# Designing a minibinder against a Solanoideae pentatricopeptide repeat-containing protein

Target, a pentatricopeptide repeat-containing protein from Solanoideae: MINSYAIHGKGSDAVQLFELMLNQRIAPNEVSFISVLTACGHAGLVKEGCKYFRLMKQVYGIKPGVEHFSCMVDLFGRAGCLDEAYDFIHEKGISNMSEVWKVLLSSCLVHKNVKMARHVSEKLLQLQPSEHSPYILLSNTWSEHENWDEASKLRGLMQERKVMKHLGQSWT

Starting minibinder: QRRLSRRARRLFRRFLRLIRRNPRNAVNLFLYFFAYYLDYFDDDDIRFFRRFFIRLIRRERRRLRRQ

Predicted structure:
């Protein structure tokens, strides 16, 4: 069951601002699509997130990056749509991106899907063979930093585009 | 402080300093800032940020019409 209370929450506010930007014909870029996909994930707006992901490439000609793919896997994973997330990784030809598998593993652990978690851990071991038990290591990392892996990737992209620096530490 | 919570005010001031160097990208950067820190904001913060974003949009619209 989706979290219907969160659907009407703050994630929807960010989506509304993105739509306002588009309605005013201000061009979105890679960063604003990360923003709206992230907001869709937090709001449980799977259908809308899929729409924005298609729009990015088909209308605006913006090629999805690792961050956008990770946002989509997270969007499916938060909704419990683990098979859809797995299929998405395969269909988009991104199975060699360890980042998206890490996001899927996190969702498998939250939703207690042991079979898929084991399968994803095995793929991660193949991609990063120098790791110890990726199953345990990723589970522990998940527990401590559920949203920080996503935030760190977004923060890096923002610094590349000169958006913000030192966002977490400087602001406390 | 006025309509912004203490935490939101600090975050916003740092955001404003960052976009001074890249004002043409301010709309996209603000949306990222807003979405990234959204869980930290109360309802008054959100109302303030929505009004601010509308002003950013109007400024960007004026700039684009002059091109």
């Amino acid at each position: 069951m989706i979290n219907s209370y969160a659907i009407h929450g703050k994630g929807s506010d960010a989506v509304q601002l993105f739509e306002l930007m588009l309605n005013q014909r201000i061009a979105p870029n890679e960063v604003s699509f990360i923003s709206v996909l992230t907001a869709c994930g937090h709001a449980g707006l799977v259908k809308e997130g899929c729409k924005y992901f298609r729009l990015m490439k088909q209308v605006y000609g913006i090629k999805p990056g690792v961050e956008h793919f990770s946002c989509m896997v997270d969007l499916f994973g938060r909704a419990g749509c683990l098979d859809e997330a797995y299929d998405f990784i395969h269909e988009k030809g991104i199975s060699n991106m360890s980042e998206v598998w890490k996001v899927l593993l996190s969702s498998c652990l939250v939703h207690k899907n042991v079979k898929m978690a084991r399968h994803v851990s095995e793929k991660l071991l193949q991609l990063q063979p120098s790791e110890h038990s990726p199953y345990i290591l990723l589970s522990n990392t998940w527990s401590e930093h559920e949203n920080w892996d996503e935030a760190s990737k977004l923060r890096g992209l923002m610094q590349e585009r000169k958006v913000m620096k030192h966002l977490g530490q400087s602001w406390t | 402080q006025r309509r912004l919570s203490r935490r939101a005010r600090r975050l916003f001031r740092r955001f404003l300093r960052l976009i001074r160097r890249n004002p043409r990208n301010a709309v996209n950067l603000f949306l990222y800032f807003f979405a990234y820190y959204l869980d930290y904001f109360d309802d008054d913060d959100i109302r303030f940020f929505r009004r601010f974003f509308i002003r950013l949009i109007r400024r960007e619209r004026r700039r684009l019409r002059r091109q």

All structures and effects on binding here are computed predictions, presumably reasonable guesses rather than measurements.

## E60->N

What happens when binder E60 becomes asparagine?

Predicted affinity falls. The glutamate in helix 3 rests against target I26, while asparagine holds no steady contact, probably because it is shorter. The starting design remains the running best.

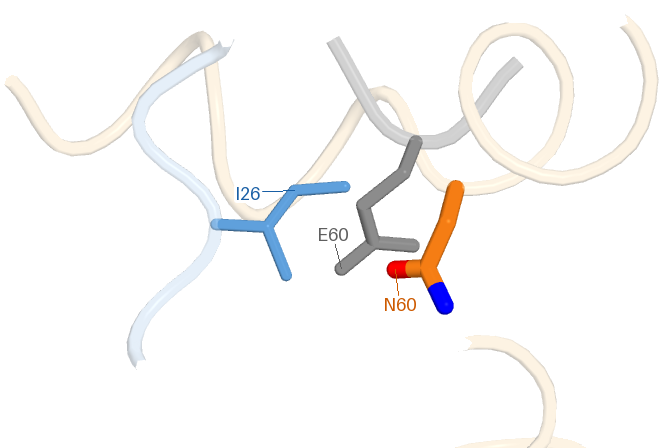
E60->N beside target I26, with the old side chain gray, the new one orange and the target blue. Each close-up shows one of several predicted models, with close polar atoms joined by dashes; the discussion ignores those that don't recur across predictions.

## L11->V

Does a smaller side chain at binder L11 matter?

Predicted binding is essentially unchanged, and the mutation is not kept. Neither residue at this helix 1 position steadily touches the target, although binder L31 loses contact with target S32 and S35.

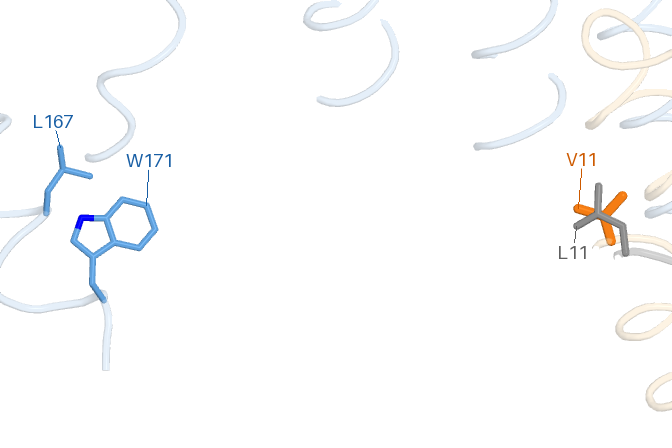
L11->V, shown with target L167 and W171.

## L31->A

What does trimming binder L31 to alanine do?

It is predicted to weaken binding greatly. From helix 2, leucine meets target L17, F18, S32 and S35, whereas alanine only grazes S35, probably leaving a partly hydrophobic pocket unfilled. Binder Y32 also loses its backbone hydrogen bond to target S35. Leucine stays.

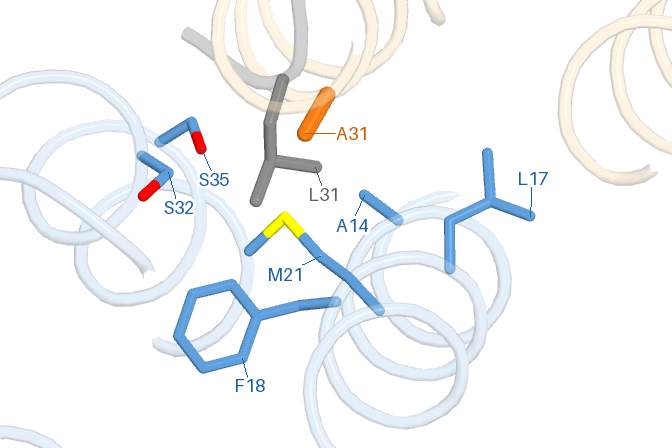
L31->A among target L17, F18, S32 and S35.

## L38->Q

How does polar glutamine compare with binder L38?

The mutation is predicted to be neutral and is set aside. Glutamine keeps leucine's contact with target K10 and adds a hydrogen bond to target D13, which may only repay the cost of shedding water.

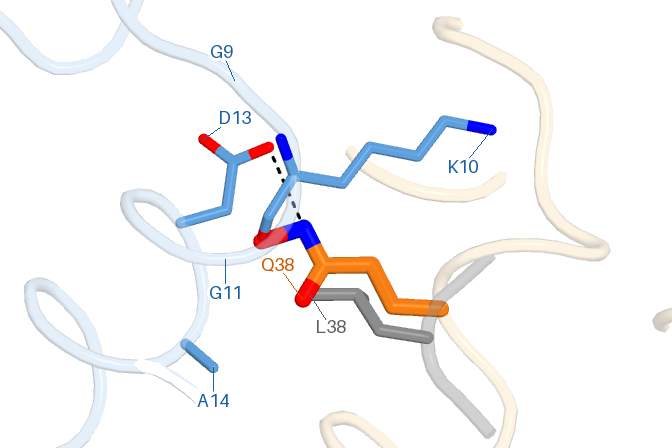
L38->Q near target K10, G11 and D13.

## L31->T + Y32->L + F34->L + L38->D

What follows from changing these helix 2 residues together?

Predicted affinity falls steeply, and the binder shifts position. T31 trades leucine's packing for a hydrogen bond to target S35, and L34 keeps target L17 but loses D13 and A14. Binder L32 exchanges target I34 for V163, while D38 adds hydrogen bonds to target H42 and the G11 backbone. The polar gains apparently cannot replace the lost packing, though no single mutation can be blamed. None is kept.

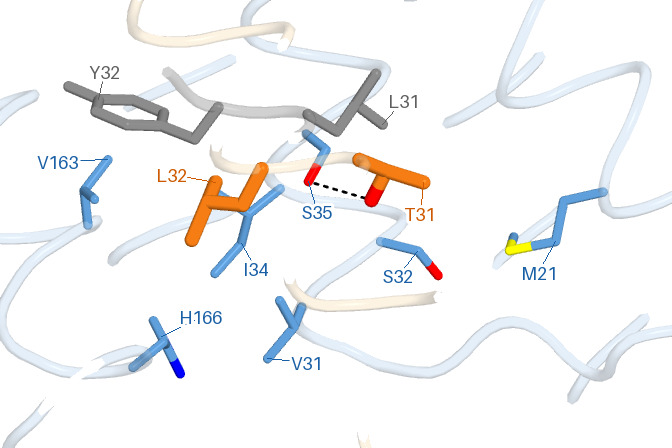
Y32->L + L31->T with target V31, I34, S35 and V163.

## A35->V

What comes of enlarging binder A35 to valine?

Predicted affinity rises, and this mutant becomes the running best. Alanine touches only target S35, while valine also reaches T38, suggesting that its branched side chain fills spare room beside helix 2. The gain comes even though binder N25 loses its hydrogen bond to target N29 and binder L31 loses contact with target L17.

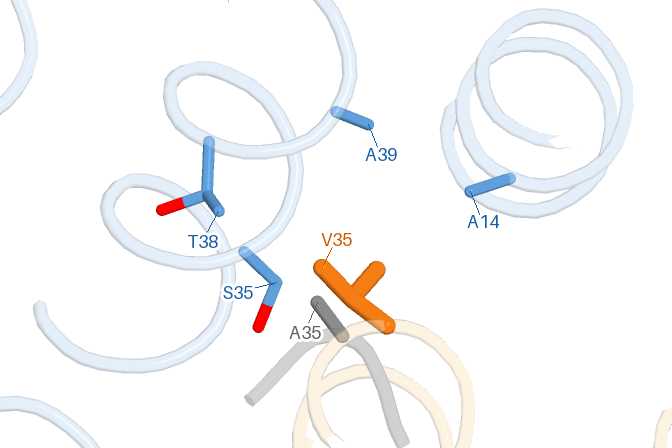
A35->V facing target S35, T38 and A39.

## I19->L

Does swapping binder I19 for leucine have an effect?

Predicted binding is about the same. Neither isomer makes steady contact with the target from this spot in helix 1, and the running best keeps isoleucine.

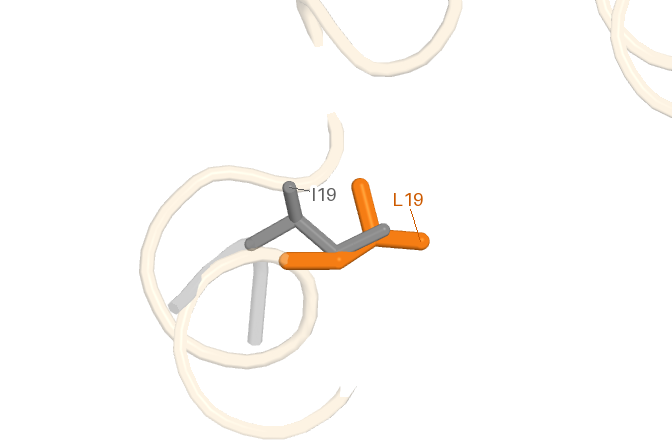
I19->L, with no target residue near enough to draw.

## L29->I + R50->S + E60->D + L64->F

How do these mutations across helices 2 and 3 fare?

They are predicted to be strongly deleterious and are dropped. Binder R50 hydrogen-bonds to target Q16 and lies against L17, but serine merely brushes L17, a plausible though unisolated cause. Binder I29 adds target L167 to its W171 contact, D60 still meets target I26, and F64 loses leucine's faint touch on that residue.

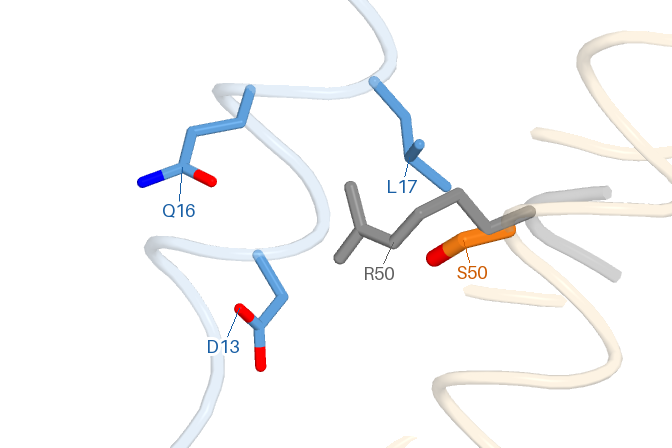
R50->S beside target D13, Q16 and L17.

## L29->V + Y32->M + Y37->R + D39->I

What if helix 2 takes this set of mutations?

Predicted binding is sharply reduced, so the running best stands. The mutant cannot be placed reliably on the target, leaving its contacts unknown. Among the replaced residues, Y32 is the most involved, touching target V31, V163, H166 and L167 and hydrogen-bonding to the V163 backbone. Its removal may contribute.

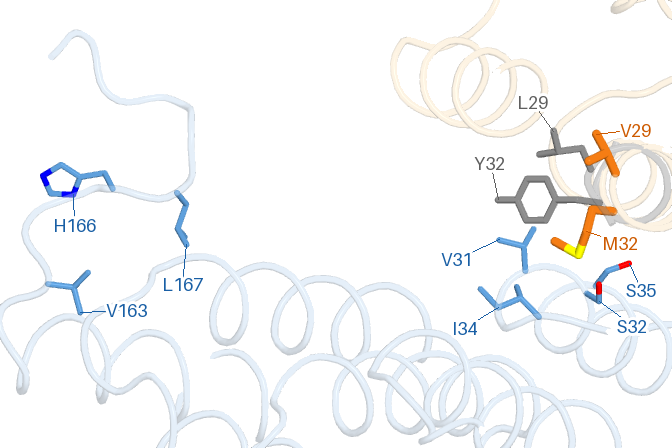
Y32->M + L29->V with target V31, V163, H166 and L167.

## F53->Y

What does adding a hydroxyl to binder F53 change?

Predicted affinity holds level, and the mutation is not adopted. The helix 3 ring stays on target L17, trades M21 for L20 and gains a hydrogen bond to the L17 backbone. The aromatic packing common to both residues seems to matter more than that bond.

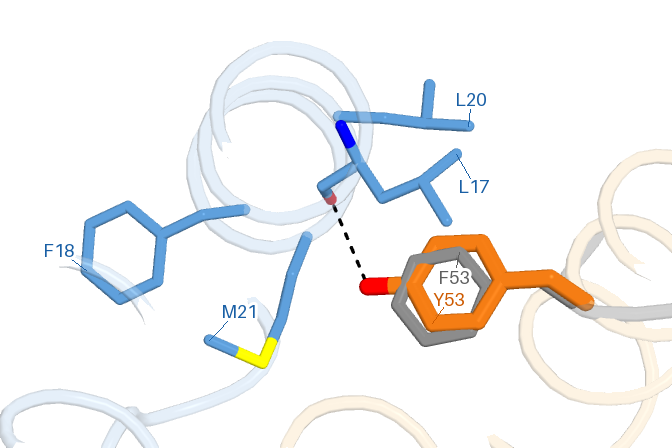
F53->Y against target L17, L20 and M21.

## V27->T + F34->I + F41->L + F53->Y

How does tyrosine 53 fare alongside these other binder mutations?

The combination is predicted to weaken binding substantially and is discarded. Binder T27 keeps target M21 but loses I26. I34 only skims target L17, where phenylalanine covers D13, A14 and L17, and binder L41 loses the backbone hydrogen bond to target K10. Since F53->Y alone is predicted to be neutral, these losses are the likelier cause.

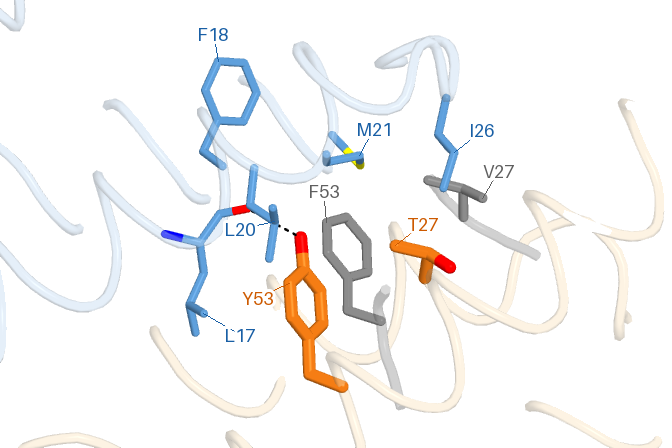
F53->Y + V27->T near target L17, M21 and I26.

## R7->V + N28->Q + L38->M + F53->Y

What results from these mutations spread over the binder's helices?

Predicted binding is improved, and the mutant, which retains V35, becomes the running best. Binder M38 extends beyond target K10 to G11 and H42 and adds a backbone hydrogen bond to K10. Q28 gives up target S32 but reaches M21, keeping the hydrogen bond to the target A27 backbone. Y53 again bonds to the target L17 backbone, and V7 has no steady contact. The longer side chains at 28 and 38 may cover the surface better, but neither is tested alone.

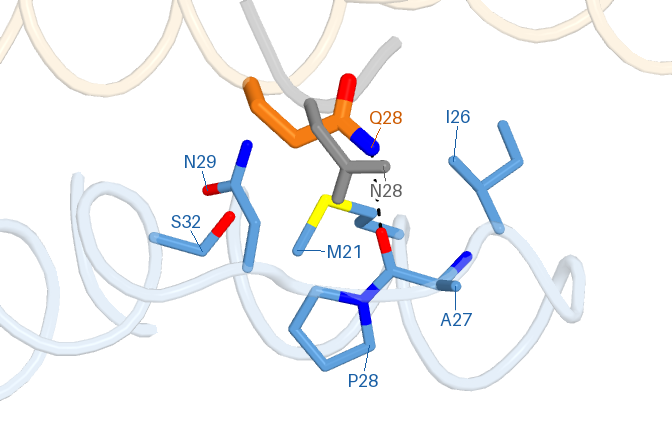
N28->Q among target M21, A27, N29 and S32.

## Q28->H + Y37->F + I46->Q + E60->D

Where does this combination leave the binder?

Predicted affinity falls a long way, and nothing is carried forward. Binder H28 loses target M21, D60 hardly reaches target I26, and F37 loses a faint contact with target E160. Q46 still meets target K10, but binder R50 loses its salt bridge to target D13. Several small losses may be adding up.

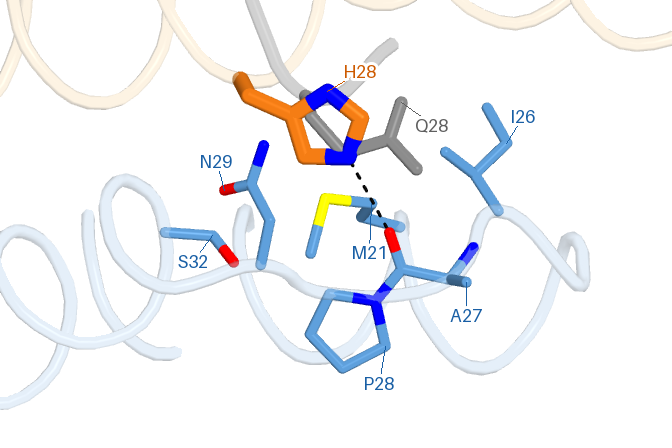
Q28->H with target M21, A27 and N29.

## V27->I + F41->M + R50->H + Y53->R

What happens when these interface residues change at once?

The set is predicted to be highly deleterious and is rejected. No dependable bound arrangement emerges, so only the old contacts offer clues. Histidine is unlikely to reproduce the salt bridge from binder R50 to target D13, and R53 would bring a charge to hydrophobic target L17 and L20.

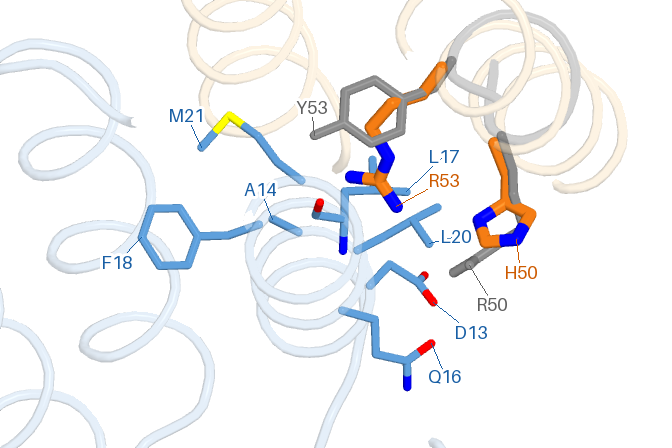
Y53->R + R50->H, laid onto the earlier design's pose, with target D13, Q16, L17 and L20.

## I46->V

Does shortening binder I46 make a difference?

Predicted binding is effectively unchanged, and isoleucine stays. In helix 3, valine keeps target K10 and adds D13, while binder M38 loses its backbone hydrogen bond to target K10. These changes may offset each other.

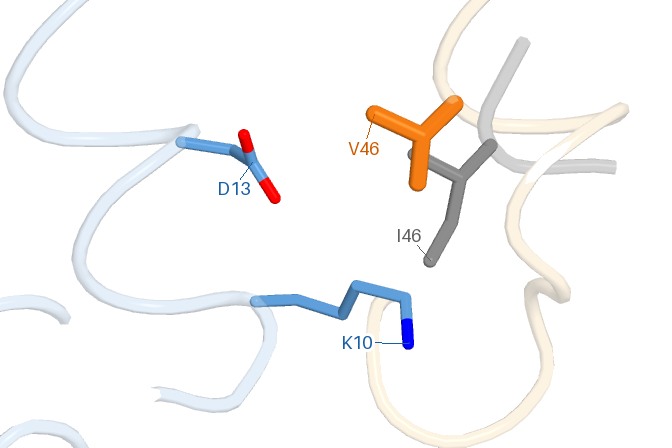
I46->V beside target K10 and D13.

## Y53->F

What if binder Y53 returns to phenylalanine?

The reversal is predicted to be neutral, so tyrosine remains. Phenylalanine touches target L17 and M21 rather than L17 and L20, and lacks the hydrogen bond to the L17 backbone. Again the hydroxyl appears dispensable.

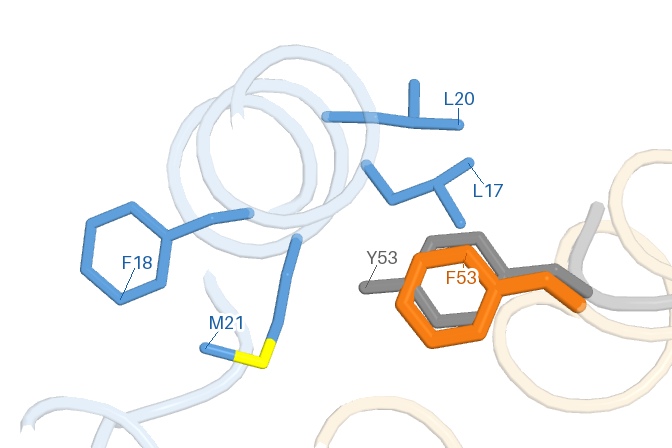
Y53->F against target L17, L20 and M21.

## R61->A

What does cutting binder R61 back to alanine do?

Predicted affinity hardly moves, and the mutation is not kept. From helix 3, arginine lies against target Q24 and hydrogen-bonds to its backbone, while alanine only brushes Q24 and I26. Binder R50 also loses its hydrogen bond to target Q16, so both bonds seem to contribute little.

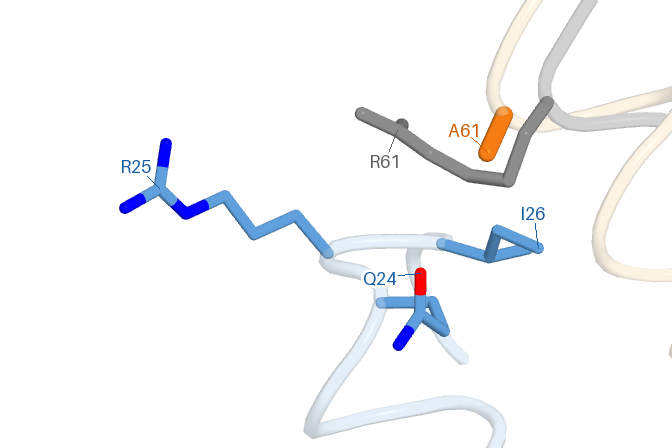
R61->A near target Q24, R25 and I26.

## V27->Y + L29->F + Y32->Q + V35->L

How does the binder respond to this reshaping of helix 2?

Predicted binding is greatly reduced, and the running best is unchanged. The binder moves on the target: F29 loses target L167, Q32 loses target V163, and L31 loses target F18. Binder Y27 retains target M21 and I26, and L35 adds target A39. Extra bulk may displace the helix, but its effect cannot be separated from losing the Y32 ring.

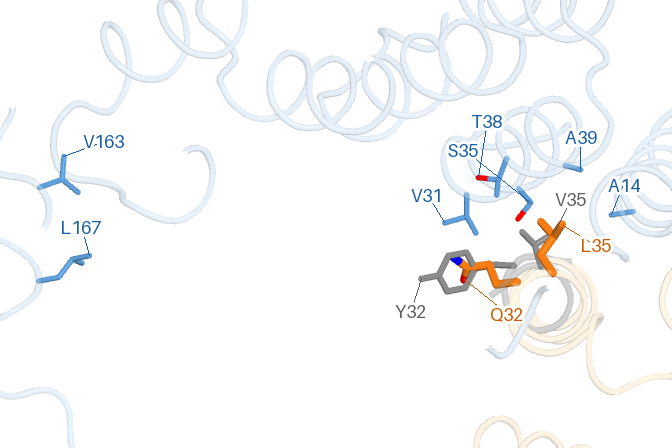
V35->L + Y32->Q with target V31, S35, T38, A39 and V163.

## R7->V + N28->Q + A35->V + L38->M + F53->Y

Which design is best overall?

It carries these mutations and is predicted to bind far more strongly than the starting design: QRRLSRVARRLFRRFLRLIRRNPRNAVQLFLYFFVYYMDYFDDDDIRFFRRFYIRLIRRERRRLRRQ

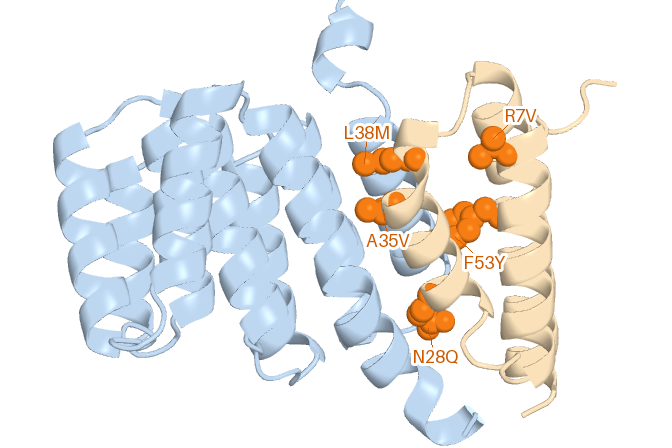
The whole final complex, with the target pale blue, the binder pale orange and side chains that differ from the start as orange spheres.

What does this target want from a binder?

The predictions favor a closely fitting, largely hydrophobic face on helix 2. The clearest evidence supports leucine at binder position 31, against target L17, F18 and S35, and valine at 35, against target S35 and T38. Combined mutants suggest valine at 27 for target M21 and I26, an aromatic ring at 32 for target V31 and V163, and another at 34 for target A14 and L17. Glutamine at 28 and methionine at 38 belong to a set predicted to be beneficial.

On helix 3, the predictions favor glutamate over asparagine at 60, beside target I26, and accept phenylalanine or tyrosine at 53, over target L17. Arginine at 50 probably suits target D13, while binder positions 11, 19, 46 and 61 tolerate the mutations tried singly.

The predictions argue against cutting back binder L31 and, less directly, against shrinking the aromatic residues or adding several bulky side chains to helix 2 at once. Extra hydrogen bonds alone bring no predicted gain here, so packing should not be traded away for them.